The target is anaphase-promoting complex subunit 1, from Dipnotetrapodomorpha.

Target sequence: MAFRCKAQTLQVVDTEYSADAVEWCPVEGWHNILACGTYQLKKPESEPGQSRSEGSETPVRLGRLYLYSFEDQMFTPLTEIQRLEMVAILDLKWCHIPIAGRPVLGIANAQGVVKLAHLMGSE

Starting nanobody, numbered sequentially along the chain: QVQLVESGGGLVQAGGSLRLSCAASGFTFSRQDMYWYRQAPGKEREWVAAISPDGSETEYADSVKGRFTISRDNAKNTVYLQMNSLKPEDTAVYYCYVNYWQKYWGQGTQVTVSA

None of these binders has been made or tested, and every structure and binding effect is a computed prediction.

## Mutant 1: A50M

A50, in the binder's CDR2, rests against target M74 and F75. A50M is predicted to bind far more weakly than the starting design, which remains the current lead. The mutant cannot be placed reliably on the target. Methionine suits hydrophobic neighbors, but there may be no room for its length.

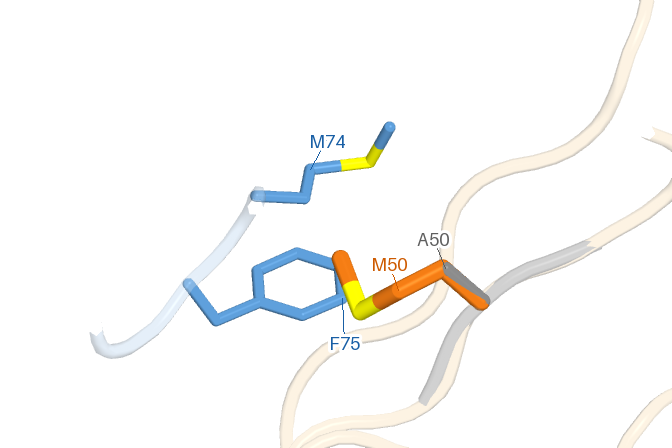
A50M laid onto the earlier design's pose near target M74 and F75, with the old side chain gray, the new one orange and target residues blue. The close-ups each come from a single predicted structure, whose polar contacts are dashed; the text counts only contacts that most of the models share.

## Mutant 2: E59W

Binder E59, also in CDR2, lies against the same target pair, M74 and F75. What E59W produces is much weaker predicted binding. No dependable pose emerges, perhaps because the rigid indole is too bulky for this spot.

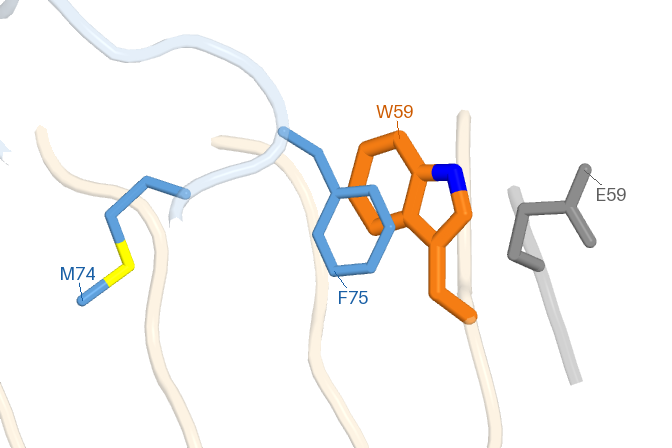
E59W beside target M74 and F75.

## Mutant 3: A50E

This swap puts an acid where binder A50 meets target M74 and F75. In terms of predicted binding, A50E is a step backward from the current lead. Its placement is uncertain, but extra length and a charge against nonpolar side chains are plausible costs.

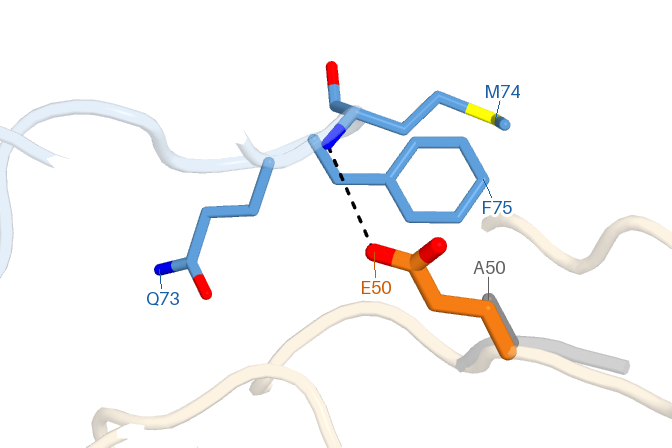
A50E with target Q73, M74 and F75.

## Mutant 4: D33N

D33, in the binder's CDR1, touches target Q73 and F75 and hydrogen-bonds to the backbone of M74, F75 and T76, as well as the T76 side chain. D33N is predicted to enhance affinity and becomes the current lead.

The pose shifts. Binder N33 keeps both bonds to target T76 and leans on M74. Binder Y35 trades its bond to the target M74 backbone for packing against E71 and M74, and binder Y97 bonds to target E71. Binder W47 and P53 lose contact with target M74 and T76, respectively. A neutral amide may be easier to bury than a carboxylate, though the rearrangement could matter as much.

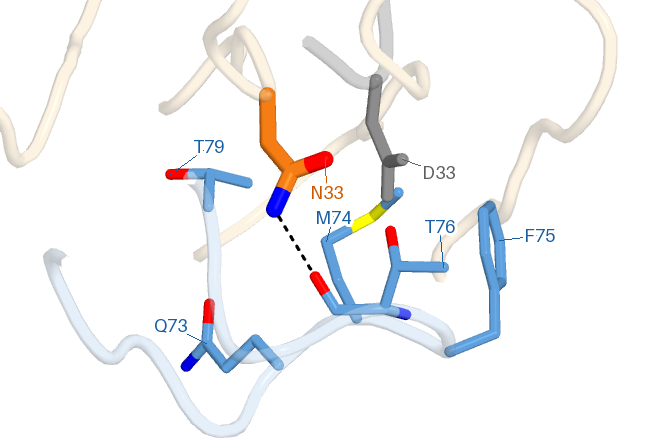
D33N among target Q73, M74, F75, T76 and T79.

## Mutant 5: Q32I+N99D

Binder Q32, in CDR1, hydrogen-bonds to target T79 and the E80 backbone. Binder N99, in CDR3, bonds to target N32, E71 and the F70 backbone, and through its own backbone to S69. In silico, the affinity of Q32I+N99D falls sharply below the current lead's. No trustworthy complex is found. Isoleucine cannot make glutamine's side-chain bonds, and aspartate brings a like charge toward target E71, so either swap could be responsible.

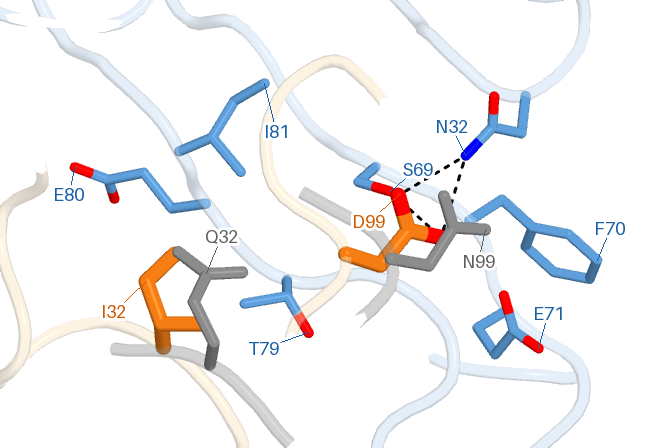
Q32I+N99D with target N32, S69, F70, E71, T79, E80 and I81.

## Mutant 6: A50L+S52I

In the current lead's CDR2, A50 touches target M74 and S52 touches target F75. A50L+S52I makes the binder engage the target far worse in the model. The pose is unresolved. Crowding would fit the earlier results at position 50, but the two swaps cannot be separated.

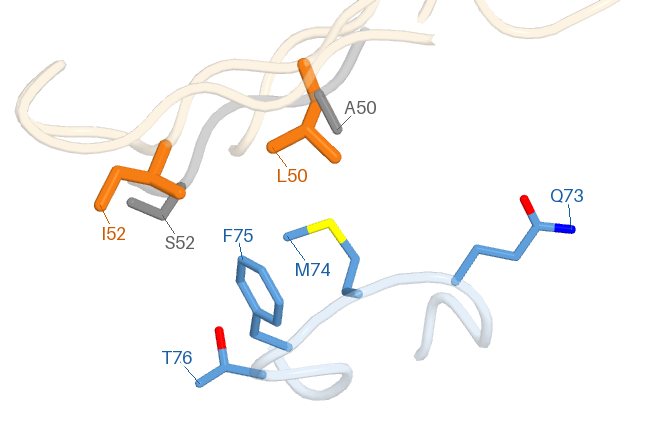
A50L+S52I beside target Q73, M74, F75 and T76.

## Mutant 7: N99D

Here binder N99, with its bonds to target N32, S69, F70 and E71, changes alone. N99D is predicted to bind much more weakly than the current lead. Again no convincing pose appears, and repulsion from target E71 is a likely cause. This swap could account for mutant 5 by itself, leaving the effect of Q32I unknown.

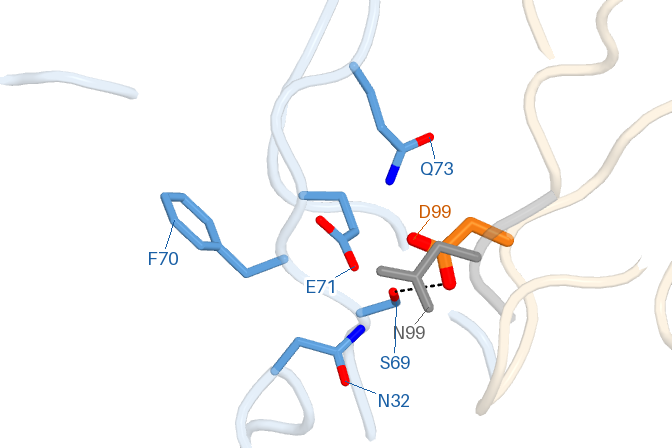
N99D with target N32, S69, F70, E71 and Q73.

## Mutant 8: W101N

W101, in the binder's CDR3, spreads across target L67, I81, Q82, L119, M120 and G121. W101N produces far weaker computed binding. The model cannot settle on an arrangement, probably because a small polar amide cannot cover this largely hydrophobic patch as the indole does.

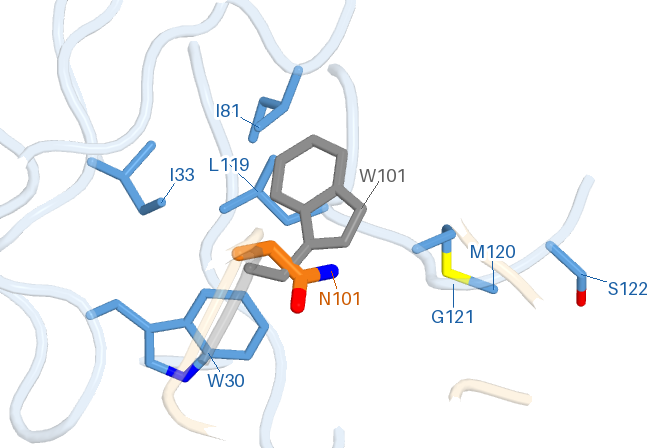
W101N near target W30, I33, I81, L119 and M120.

## Mutant 9: E59T

In the current lead, binder E59 touches only target F75. For predicted binding, E59T is an improvement, and it takes over as the current lead.

Binder T59 keeps the F75 contact and adds a hydrogen bond to the target Q73 backbone. Binder Y35 gains bonds to the backbone of target E71 and D72, and binder E57 now meets target M74. Short, uncharged threonine seems to let the binder settle closer, offering both a hydroxyl for bonding and a methyl for packing.

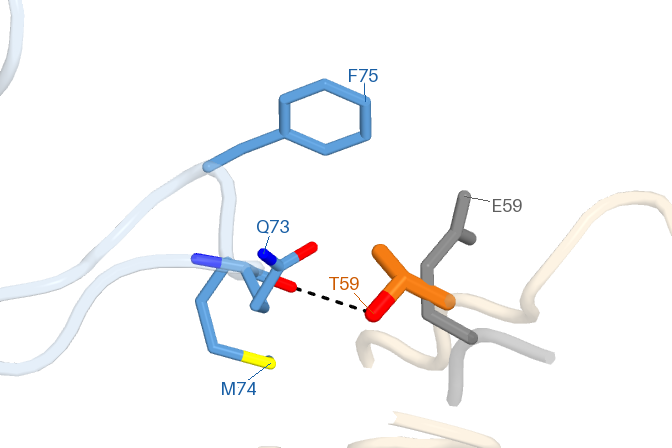
E59T beside target Q73, M74 and F75.

## Mutant 10: Y35D

Binder Y35, in CDR1, lies against target E71 and M74 and bonds to the backbone of E71 and D72. Y35D is predicted to reduce affinity severely.

Binder D35 makes none of those contacts and sits near the like charge of target E71. Binder W47 loses target Q73, and binder E57 loses target M74 and its bond to the F75 backbone, although binder P53 regains target T76. Lost reach and repulsion probably both contribute.

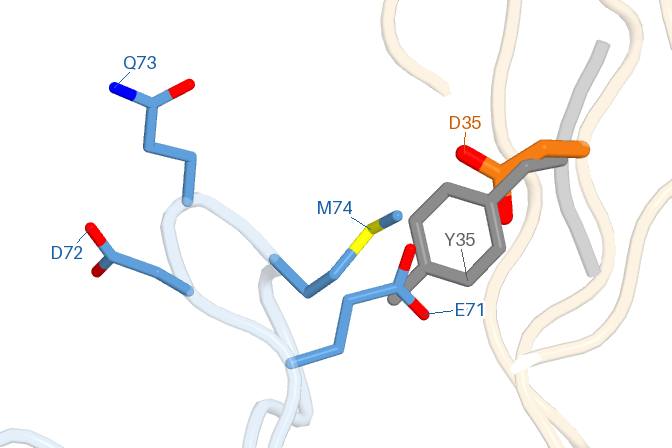
Y35D with target E71, D72, Q73 and M74.

## Mutant 11: A50G+N99A

Binder A50 touches target M74. Binder N99 contacts and hydrogen-bonds to target N32 and E71, while its backbone bonds to S69. In silico, affinity rises with A50G+N99A, making this the current lead.

Binder G50 only grazes target M74. Binder A99 keeps the backbone bond to target S69 and still touches E71, but the side-chain bonds are gone, as is a bond from the binder W101 backbone to target N32. The contacts do not explain the gain. Smaller residues may relieve crowding, but neither swap can be credited alone.

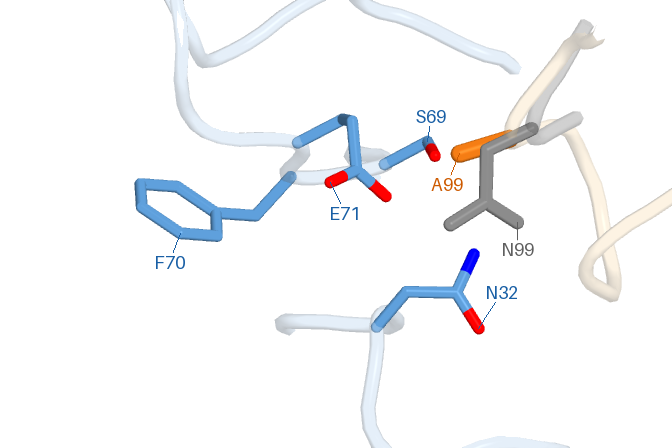
The N99A swap with target N32, S69, F70 and E71.

## Mutant 12: Q102K

Q102, in the binder's CDR3, bonds to the backbone of target G29 and rests on W30. Q102K makes the binder attach far more weakly in the prediction. Lysine still reaches target W30 but misses the G29 bond, suggesting that the amide's geometry matters.

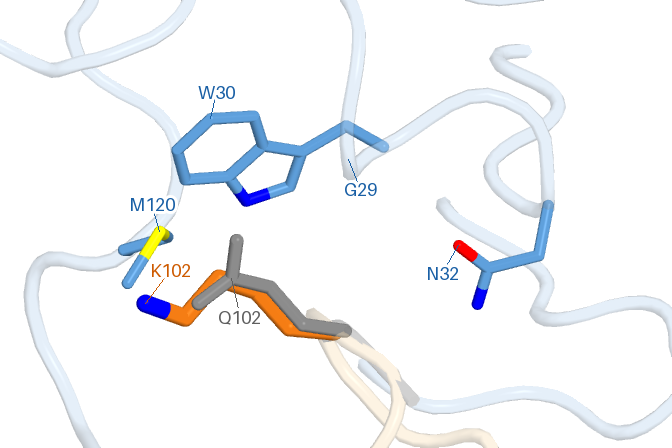
Q102K near target G29, W30, N32 and M120.

## Mutant 13: T59N

Binder T59 bonds to the target Q73 backbone and now touches both M74 and F75. T59N is expected to bind more weakly than the current lead. Asparagine keeps the bond but loses both packing contacts, so threonine's nonpolar surface appears to count as well.

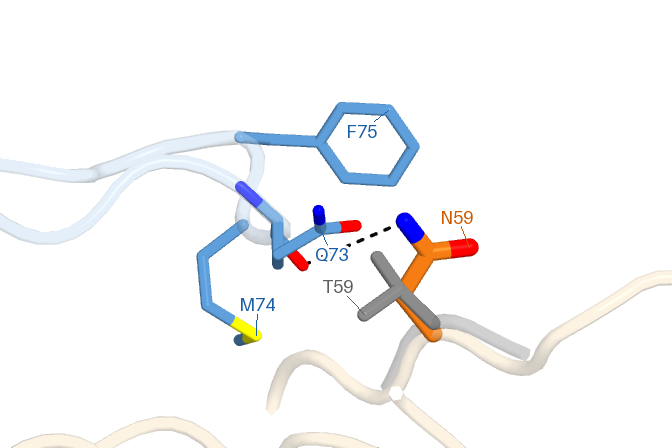
T59N beside target Q73, M74 and F75.

## Mutant 14: E57N+Y100M

Binder E57, in CDR2, lies along target M74 and F75 and bonds to the F75 and T76 backbone and the T76 side chain. Binder Y100, in CDR3, touches target I81 and uses its backbone to bond to N32 and S69. E57N+Y100M yields much weaker modelled binding. With no reliable pose, the cause is unclear: asparagine may be too short, or methionine a poor substitute for the ring.

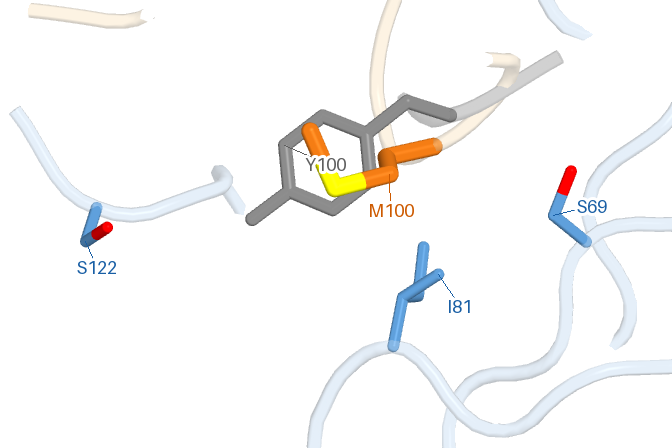
The Y100M swap with target S69, I81 and S122.

## Mutant 15: Q102W

This swap puts an aromatic ring where binder Q102 bonds to the target G29 backbone and touches W30. In predicted binding, Q102W is a large step backward. Tryptophan contacts both target residues but, like lysine, lacks the hydrogen bond. Added packing apparently cannot replace it.

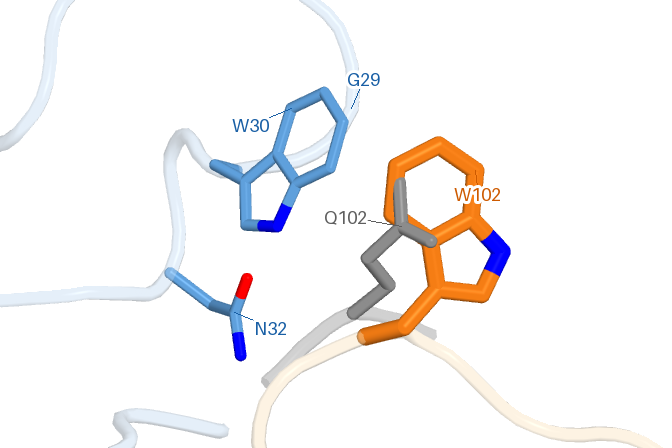
Q102W near target G29, W30 and N32.

## Mutant 16: E57R

Binder E57, which touches target M74 and F75 and bonds to F75 and T76, has its charge reversed. E57R is predicted to cut affinity sharply. Arginine retains only the contact with target F75. Its side chain donates hydrogen bonds, whereas this loop probably needs an acceptor.

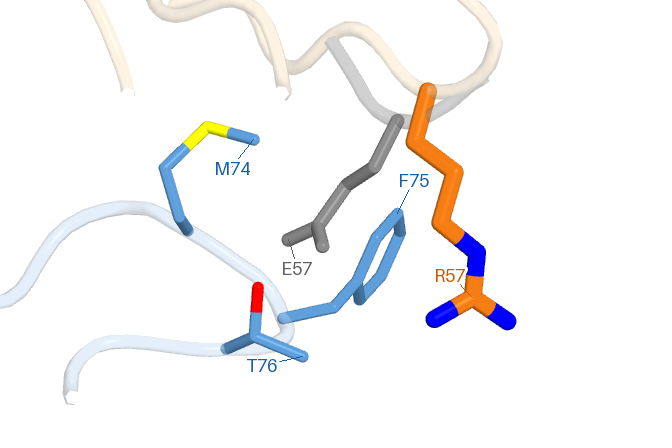
E57R beside target M74, F75 and T76.

## Mutant 17: Y100L

Binder Y100 rests on target I81, with backbone bonds to N32 and S69. In silico, the affinity of Y100L drops far below the current lead's.

Leucine still touches target I81, but both backbone bonds disappear. Binder Y35 also loses its bonds to target E71 and D72, and binder Q102 its bond to target G29. The tyrosine ring may hold CDR3 in a position that supports these other contacts.

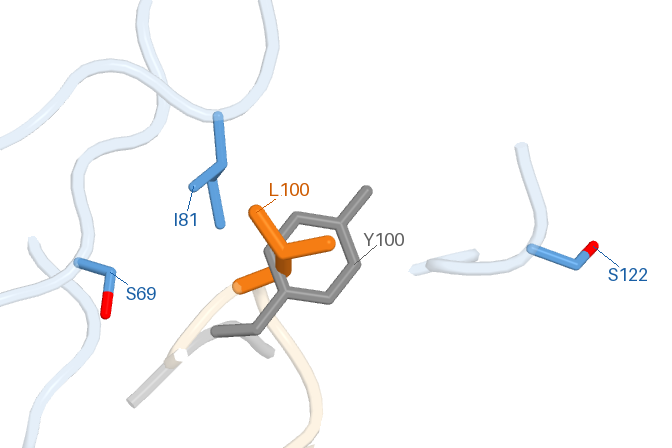
Y100L with target S69, I81 and S122.

## What the target asks of a binder

The best design is mutant 11, which carries D33N+A50G+E59T+N99A. It has a confidently modelled interface and is predicted to bind far better than the starting nanobody.

Final sequence: QVQLVESGGGLVQAGGSLRLSCAASGFTFSRQNMYWYRQAPGKEREWVAGISPDGSETTYADSVKGRFTISRDNAKNTVYLQMNSLKPEDTAVYYCYVAYWQKYWGQGTQVTVSA

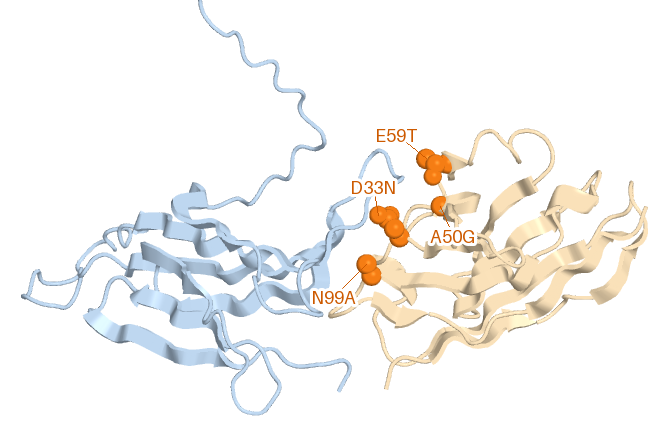
The final complex, with the target pale blue, the binder pale orange and side chains that differ from the start as orange spheres.

Along the target loop from E71 to T76, the predictions favor a close fit with hydrogen bonds to the backbone. On the binder, that means neutral asparagine at 33, tyrosine at 35, glutamate at 57 and threonine at 59, which both bonds and packs. Small residues suit binder positions 50 and 99, although glycine and alanine were only evaluated together.

In CDR3, the predictions favor aromatic Y100 against target I81, large W101 over the patch around target L67, I81, L119 and M120, and the Q102 amide bonded to target G29. Binder Q32, W47 and Y97 also make contacts, but their individual worth is not established.

The models disfavor bulk at binder positions 50 and 59, aspartate at 35 or 99 near target E71, and arginine at 57. They also disfavor giving up the CDR3 rings, or exchanging the Q102 hydrogen bond for packing alone.